Side-chain replacements in a minibinder for a bacterial inorganic diphosphatase

An arginine near the start of a helix marks this site on bacterial inorganic diphosphatase, the enzyme that hydrolyses pyrophosphate. Around it lie a lysine, a glutamate and loops bearing two more arginines. All structures and outcomes here are computed predictions, with no binding measurements behind them.

Target sequence: MNPERLFALPPRDPKTKLVNVVIDTPRGSRNKFKYDAALGVFKLGRILPEGHYFPYDFGSVPGTTAEDGDALDVMVMMDEPAFTGCLVQVRLIGVITGRQTEKGETITNDRLLAVPVTKSNKPALRSIGELGPAKLEHLQHFFVSYNQAMGRTFKPGRPQGPRAAEKKLERAIRKAKSA

Starting minibinder, 94 residues: SLQVVLDGVSGEVRAKILEFMRLAAAGIGMDRRIELLEQLVLGIEPRDRKYVYSAIARLKSGDLSPAEQEEVAENAFDWILDELDVQTLRRREQ

A model of the two together, with the target as the first chain:
């Protein structure tokens, strides 16, 4: 396998225009994985405390640079987990917003929310606004708890919809090209 | 898509959407854009309006920089379009 292929993936499928997400951490995992570009593999990055599990698959969009310098993060709402390194094509449905404080420094820490799209599965969910308040609060509280385990305070903000998610993606694509 | 929303709303609502976009692209008319948000929000389901009302209150507070005003207004408008889009697509699927 050529390790550079993961970095060479486009942010979108050129034919379908669906967004590409490379999964690092499957739904249900206590283990958070991170791609190590120098080694060309995924490495175990962190083990969450007992009873803390990713509620959905988590990954990033290749060919992007977010405000923190890493690829743009995406949570993909699948019922069954994928696996680390899996490419999933998605439709963006919104943004889980928030501000993160560590050692007195506060930064924006947003991640996209998406649903998988395949030839056989075209989910009806189009907007984060359709989740209802209980589901949204559950996802927000996961990020609060996750960051607390890493010694950070995470304060969720107002959710944003798919148009805002698309704009964040395009900005991150442009930023990656400028680097 | 924008065209789906424009096709699925009344001519009056369509004109207000287009006016907001014209003002936003020019970076002007914030007071008028706030009025348009107040009018357009009535086109989405009541349960989906709270984020727009909160944004309008922030825009009127005097606490935002010009750049923050643009962002808050844009996000509120996008939320309205997203919800109109969902409503239009659901009507077509029935």
């Amino acid at each position: 396998m050529n390790p550079e292929r993961l970095f060479a993936l486009p942010p979108r499928d050129p034919k379908t225009k669906l967004v590409n997400v490379v999964i690092d951490t499957p739904r249900g995992s206590r283990n958070k994985f991170k791609y190590d570009a120098a080694l060309g593999v995924f490495k175990l990055g962190r083990i969450l405390p007992e009873g803390h599990y990713f509620p959905y698959d988590f990954g990033s969009v290749p060919g992007t640079t977010a405000e923190d310098g890493d690829a743009l993060d995406v949570m993909v709402m699948m019922d069954e987990p994928a696996f680390t390194g899996c490419l999933v094509q998605v439709r963006l449905i919104g943004v889980i917003t928030g501000r993160q404080t560590e050692k007195g420094e506060t930064i924006t820490n947003d991640r996209l929310l998406a649903v998988p799209v395949t030839k056989s599965n075209k989910p009806a969910l189009r907007s984060i606004g359709e989740l209802g308040p209980a589901k949204l609060e559950h996802l927000q509280h996961f990020f609060v708890s996750y960051n607390q385990a890493m010694g950070r305070t995470f304060k969720p903000g107002r959710p944003q919809g798919p148009r805002a998610a698309e704009k964040k993606l395009e900005r991150a694509i442009r930023k990656a090209k400028s680097a | 898509s924008l065209q789906v929303v424009l096709d699925g709303v009344s001519g009056e609502v369509r004109a207000k959407i287009l006016e907001f976009m014209r003002l936003a692209a020019a970076g002007i008319g914030m007071d008028r854009r706030i009025e348009l948000l107040e009018q357009l929000v009535l086109g989405i389901e009541p349960r989906d309006r709270k984020y727009v009302y909160s944004a309008i209150a922030r825009l009127k507070s005097g606490d935002l920089s010009p750049a923050e005003q643009e962002e808050v207004a844009e996000n509120a408008f996008d939320w309205i379009l997203d919800e109109l889009d969902v409503q239009t697509l659901r009507r077509r699927e029935q």

That arginine is Arg163, and the binder meets the site mainly through its fourth and fifth helices. Each mutant is made from and compared with the baseline, the best design so far. Every replacement is in the binder.

Problem 1. Glu83, on helix 5, hydrogen-bonds to target Ser127. What follows from changing Glu83 to Leu?

Solution. The mutant ranks far lower. Leucine only grazes target Ser127 and Glu130, and binder Trp79 loses its contact with target Gly161. The hydrogen bond, which leucine's side chain cannot make, probably helps seat the helix.

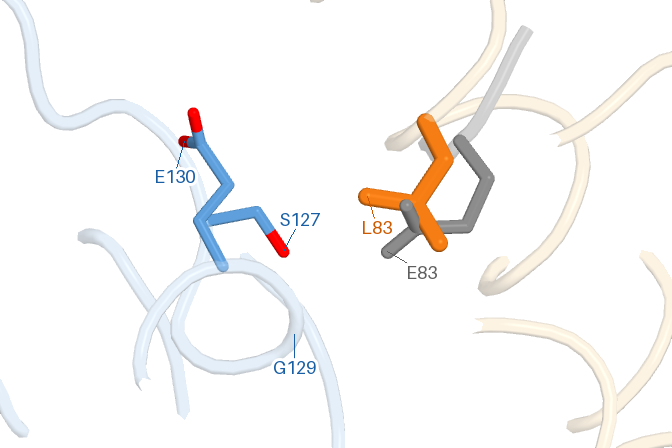
Glu83 to Leu near target Ser127, Gly129 and Glu130, with the old side chain gray, the new one orange and target residues blue. Dashes in these pictures mark polar contacts in a single prediction; the text counts only contacts that most of the models share.

Problem 2. Ser1 makes a backbone hydrogen bond to target Arg163, and Leu89 rests against target Arg126. How do Ser1 to Trp and Leu89 to Lys fare together?

Solution. Predicted affinity is much lower, and the binder has no reliable placement. Lysine may repel Arg126, or tryptophan may crowd Arg163; the pair cannot separate these effects.

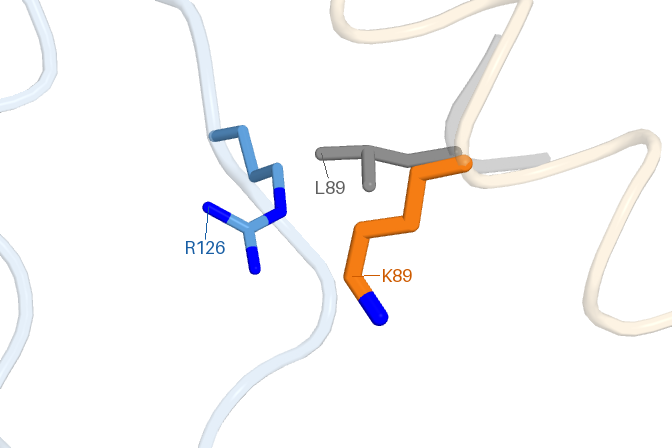
Leu89 to Lys beside target Arg126.

Problem 3. Asp85, on helix 5, only brushes target Arg163. What does Asp85 to Glu do?

Solution. This mutant ranks higher and becomes the baseline. Glu85 forms a salt bridge with Arg163, probably because one extra methylene brings the same negative charge within reach of the guanidinium group.

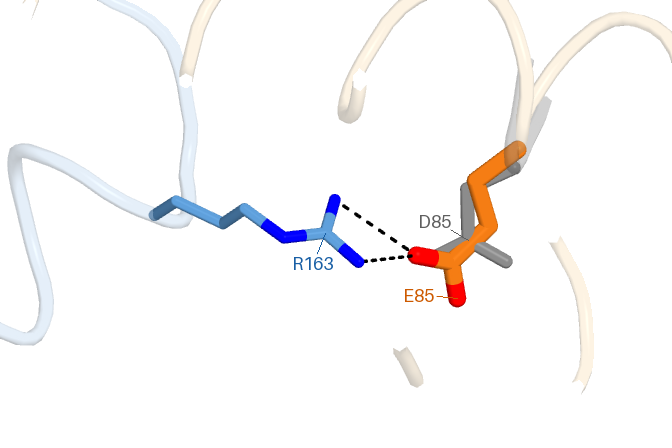
Asp85 to Glu beside target Arg163.

Problem 4. Glu85 now pairs with target Arg163. What is the effect of Glu85 to Leu?

Solution. The design ranks far lower, with an uncertain binding position. Leucine has no charge to offer the arginine, which suggests that this position depends on the salt bridge more than on bulk.

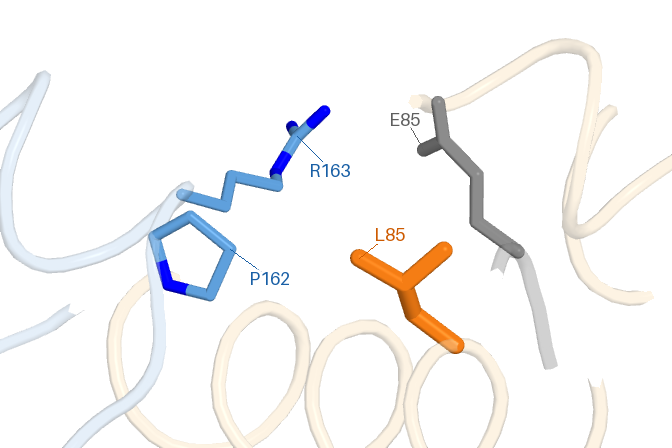
Glu85 to Leu with target Pro162 and Arg163.

Problem 5. On helix 5, Ala76 has no lasting target contact, while Arg90 forms a salt bridge with target Glu130. What happens with Ala76 to Pro and Arg90 to Val?

Solution. Predicted affinity falls sharply, and no dependable complex emerges. Proline tends to break helices and valine removes a charge pair, so either could be responsible.

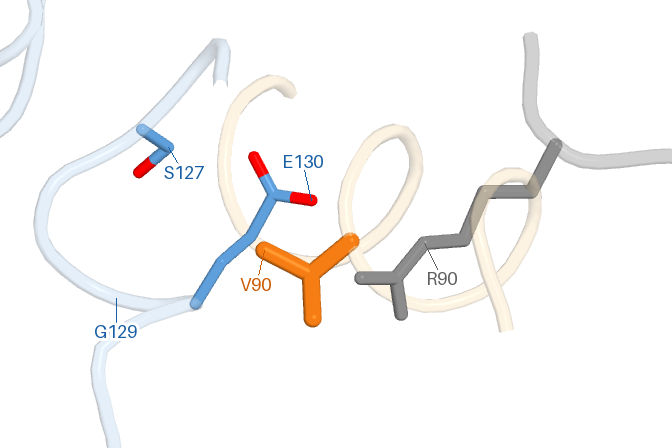
Arg90 to Val, overlaid on the baseline pose, with target Ser127, Gly129 and Glu130.

Problem 6. Asp63 lies in a binder loop and makes no consistent contact with the target. Does Asp63 to Arg change the ranking?

Solution. The ranking is about the same, so the baseline keeps Asp63. Arginine finds no regular partner either, which likely explains why the charge reversal matters so little.

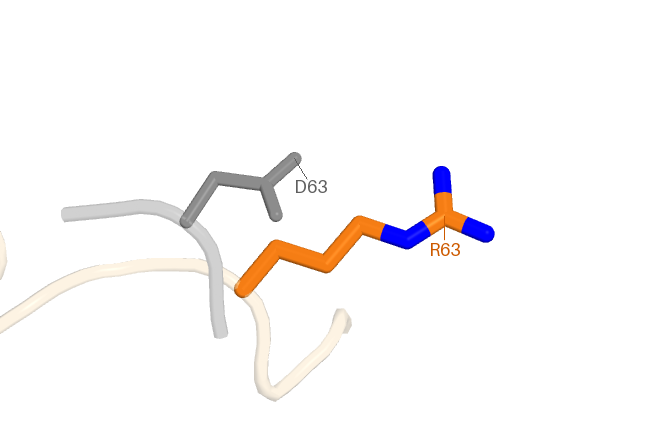
Asp63 to Arg, with no target residue near enough to draw.

Problem 7. Asp78 and Leu81, on helix 5, both lie against target Arg163. Asp78 also pairs with target Lys167, and Leu81 makes a backbone hydrogen bond to Arg163. What comes of Asp78 to Pro with Leu81 to Ile?

Solution. The mutant ranks far lower and cannot be placed with confidence. Proline removes an acid and may kink the helix, while beta-branched isoleucine may fit the arginine less well. Their shares are unknown.

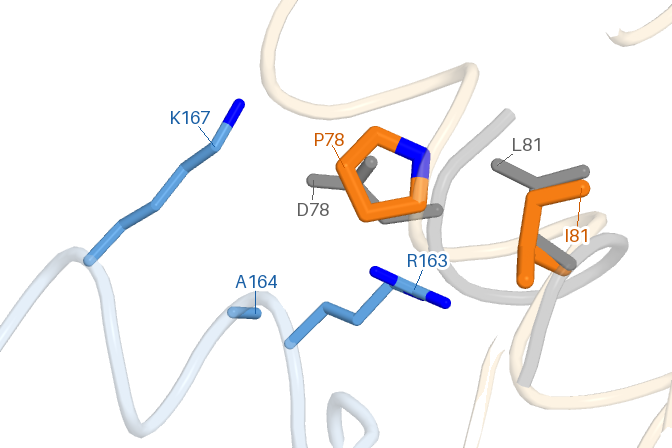
Asp78 to Pro and Leu81 to Ile with target Arg163, Ala164 and Lys167.

Problem 8. Leu81 flanks target Arg163, and Arg90 pairs with target Glu130. Where do Leu81 to Trp and Arg90 to His leave the design?

Solution. It ranks far below the baseline, with its pose unresolved. The indole may be too large beside Arg163, and histidine, shorter and mostly neutral, is probably a poor partner for Glu130.

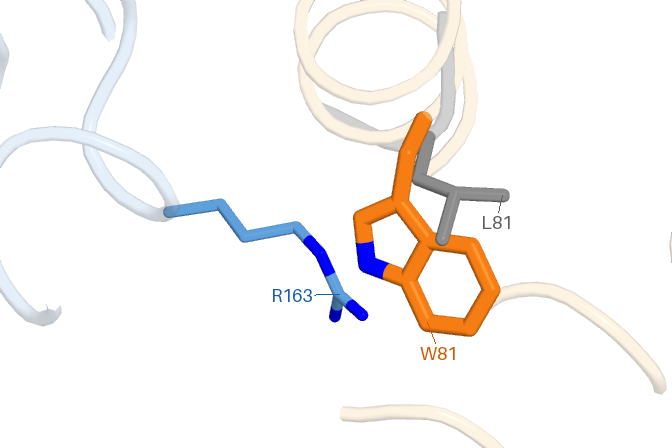
Leu81 to Trp beside target Arg163.

Problem 9. On helix 5, Glu74 forms a salt bridge with target Lys167. Asp82 nestles against target Gly161, Pro162 and Arg163, engaging both that arginine's backbone and its charge. What results from Glu74 to Tyr and Asp82 to Trp?

Solution. Predicted affinity is much lower, and no clear binding mode remains. Two salt-bridging acids are gone at once, and tryptophan probably cannot fit where aspartate sits.

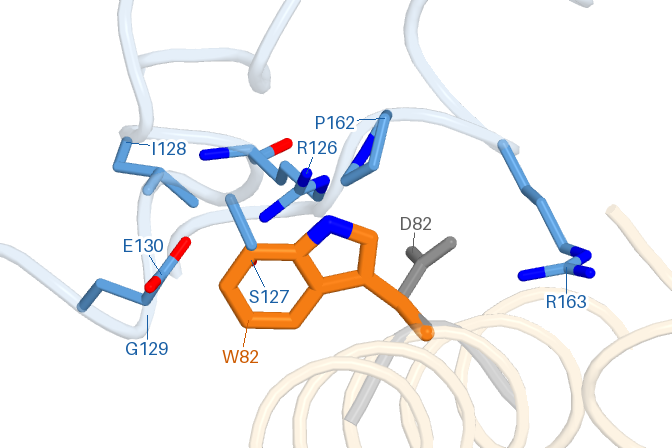
Asp82 to Trp, overlaid on the baseline pose, with target residues including Ser127, Pro162 and Arg163.

Problem 10. Leu2, on helix 1, just reaches target Arg163, the partner of Glu85. How does a mutant with Leu2 to Tyr and Glu85 to Tyr compare?

Solution. It ranks far lower, without a trustworthy pose. Losing the acid could suffice, as leucine at position 85 suggests, though the ring at position 2 may contribute.

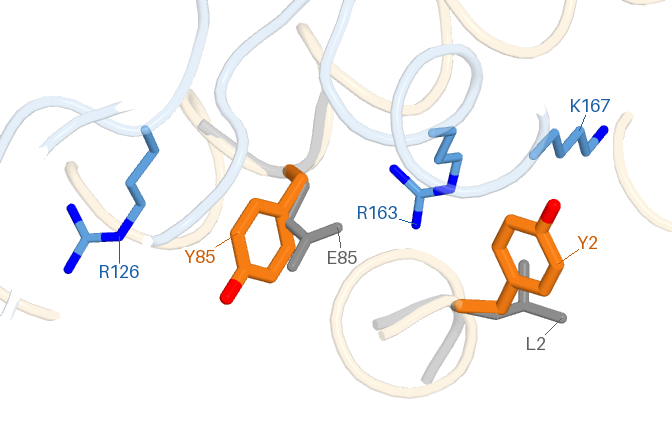
Glu85 to Tyr and Leu2 to Tyr, overlaid on the baseline pose, with target Arg126, Arg163 and Lys167.

Problem 11. Ala76 has no regular target partner, and Glu85 bridges to target Arg163. What do Ala76 to Arg and Glu85 to Asp produce?

Solution. Predicted affinity drops steeply, and the placement becomes doubtful. Aspartate presumably falls short of Arg163 again. Yet the starting design has a defined interface with Asp85, so Arg76 may do additional harm that the contacts do not explain.

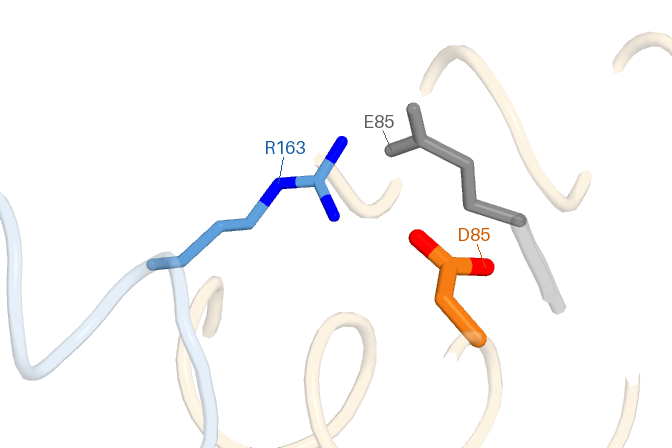
Glu85 to Asp, overlaid on the baseline pose, with target Arg163.

Problem 12. Asp82 engages target Arg163, and Leu89 leans on target Arg126. What about Asp82 to Lys with Leu89 to Phe?

Solution. The pair ranks far lower and yields no settled complex. Lysine puts a positive charge where an acid meets arginine, a plausible cause, although phenylalanine is not tested alone.

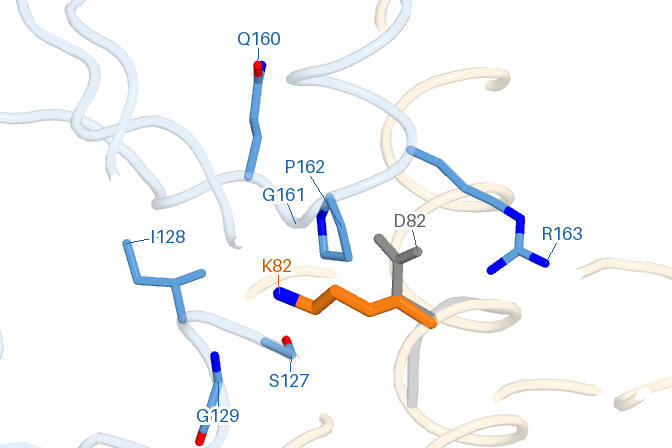
Asp82 to Lys, overlaid on the baseline pose, with target residues including Gly161, Pro162 and Arg163.

Problem 13. Ser1 and Asp82 both hydrogen-bond with target Arg163. How does the design respond to Ser1 to Glu and Asp82 to Glu?

Solution. Its predicted affinity is far lower, and its position on the target is unclear. Glu82 keeps the charge but may be too long to preserve the bond to the target backbone. Glu1 could also be at fault.

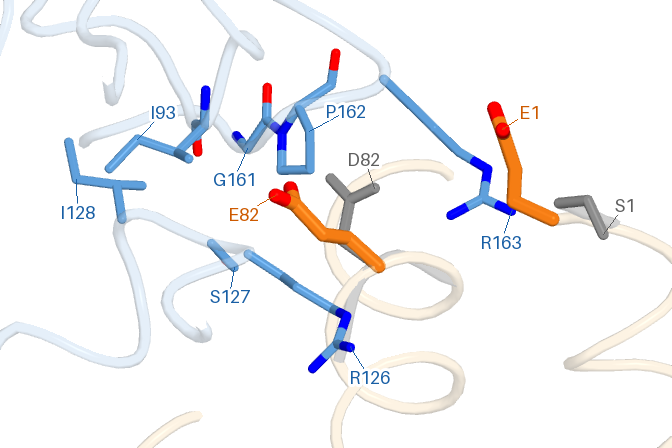
Asp82 to Glu and Ser1 to Glu, overlaid on the baseline pose, with target residues including Gly161, Pro162 and Arg163.

Problem 14. Asp78 pairs with target Lys167, and Asp82 with target Arg163. What is the outcome of Asp78 to His and Asp82 to Arg?

Solution. The mutant ranks much lower, with no convincing docked arrangement. Two acids facing a basic patch give way to a mostly neutral ring and a cation, likely turning attraction into repulsion.

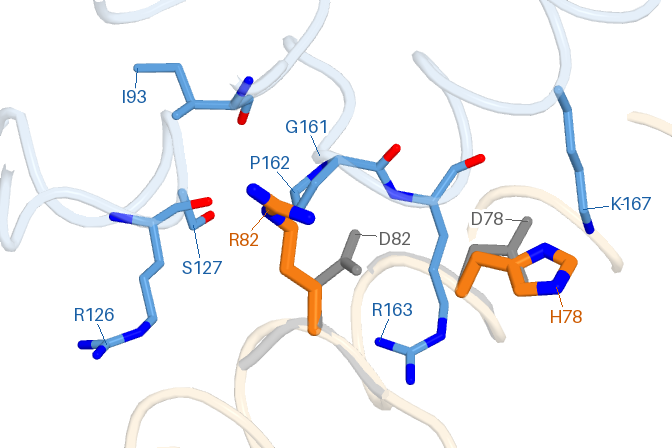
Asp82 to Arg and Asp78 to His, overlaid on the baseline pose, with target residues including Arg163 and Lys167.

Problem 15. Tyr51, on helix 4, lies against target Arg158 and Pro159, and Leu89 against target Arg126. How do Tyr51 to His and Leu89 to Glu rank?

Solution. They rank lower. Both new residues keep the same neighbours, and Glu89 gains no salt bridge with Arg126. The contacts leave the decline unexplained, though histidine's smaller ring may cover less surface.

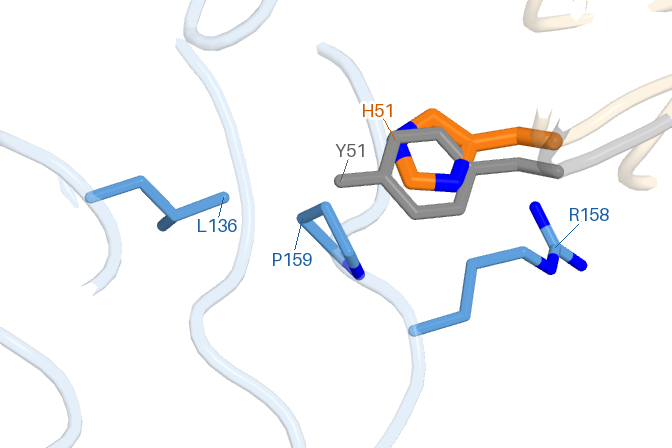
Tyr51 to His with target Leu136, Arg158 and Pro159.

Problem 16. Glu74 touches target Lys167 and pairs with its charge. What does Glu74 to Lys do?

Solution. Predicted affinity is far lower, and the pose is no longer dependable. A salt bridge is exchanged for two lysines that probably repel each other.

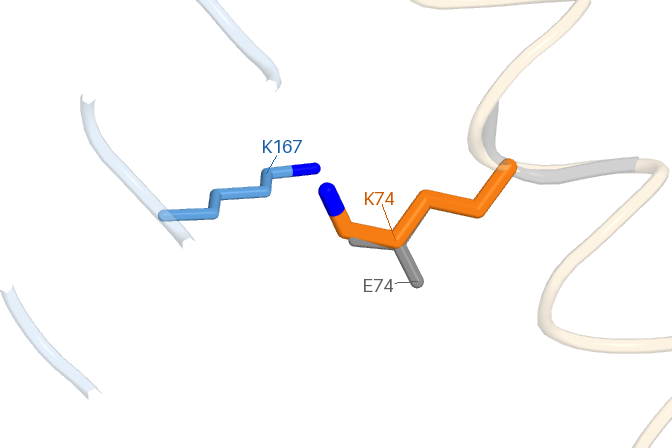
Glu74 to Lys, overlaid on the baseline pose, with target Lys167.

Problem 17. Given the same salt bridge to target Lys167, what does Glu74 to Leu do?

Solution. This mutant ranks lower. Leu74 holds no lasting target contact, and binder Arg58 now sits near the like-charged target Arg158. The decline is smaller than with lysine, consistent with losing an attraction costing less than reversing it.

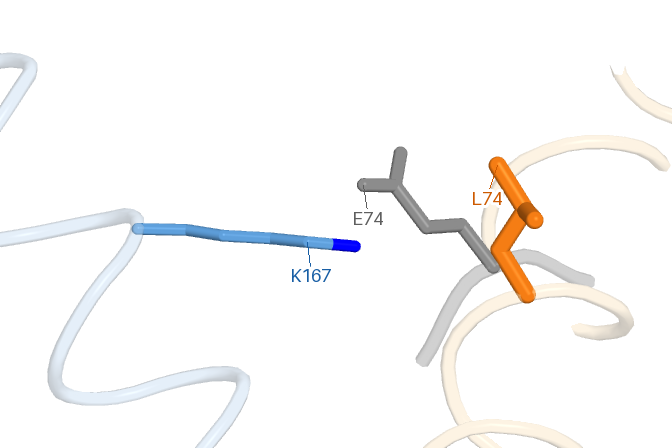
Glu74 to Leu beside target Lys167.

Problem 18. In the baseline, neither Arg58 on helix 4 nor Asp63 in the loop contacts the target consistently. What follows from Arg58 to Asp with Asp63 to Arg?

Solution. Predicted affinity is higher, and both replacements enter the baseline. Asp58 forms a salt bridge with target Arg158, and binder Ala55 now touches that arginine too. Arg63 still has no partner and changes little on its own, so the gain probably comes from position 58, where an acid replaces a potentially repulsive charge.

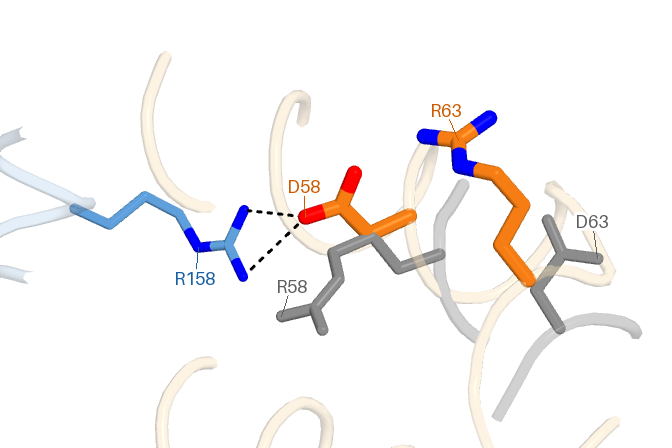
Arg58 to Asp and Asp63 to Arg with target Arg158.

The best design overall carries Asp85 to Glu, Arg58 to Asp and Asp63 to Arg. It ranks far higher than the start, and its interface is predicted with confidence.

Final sequence: SLQVVLDGVSGEVRAKILEFMRLAAAGIGMDRRIELLEQLVLGIEPRDRKYVYSAIADLKSGRLSPAEQEEVAENAFDWILDELEVQTLRRREQ

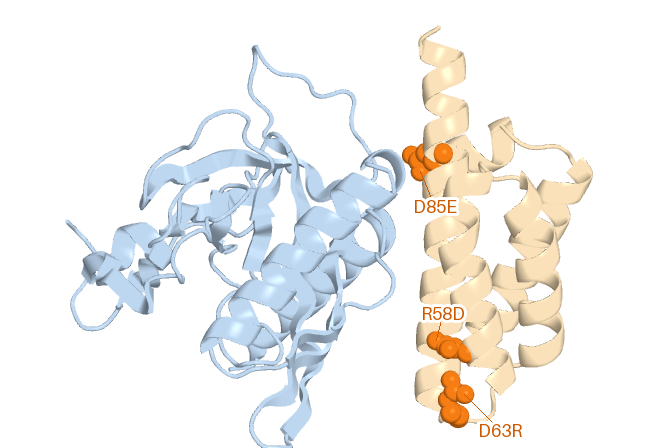
The final complex, with the target pale blue, the binder pale orange and side chains that differ from the start as orange spheres.

The predictions favor a binder that meets this largely basic site with acids of suitable length. On helix 5, Glu74 and Asp78 pair with target Lys167, Asp82 and Glu85 with target Arg163, and Glu93 with target Arg126. Position 85 does better with glutamate's reach, whereas position 82 seems suited to aspartate, though it is only varied alongside other positions. Glu83 supplies a hydrogen bond to target Ser127, and Arg90 complements target Glu130. On helix 4, an acid at position 58 joins Ser54 in holding target Arg158.

Larger side chains provide the packing: Tyr51 against target Arg158 and Pro159, Leu81 against target Arg163, Leu89 against target Arg126, and the unvaried Trp79 across target Ile128, Gly129 and Pro159 through Gly161. The predictions disfavor leucine in place of the acids at 74, 83 and 85, and positive charge facing the target's basic residues. On the less direct evidence of paired replacements, they also disfavor proline within helix 5 and bulky rings crowded around target Arg163.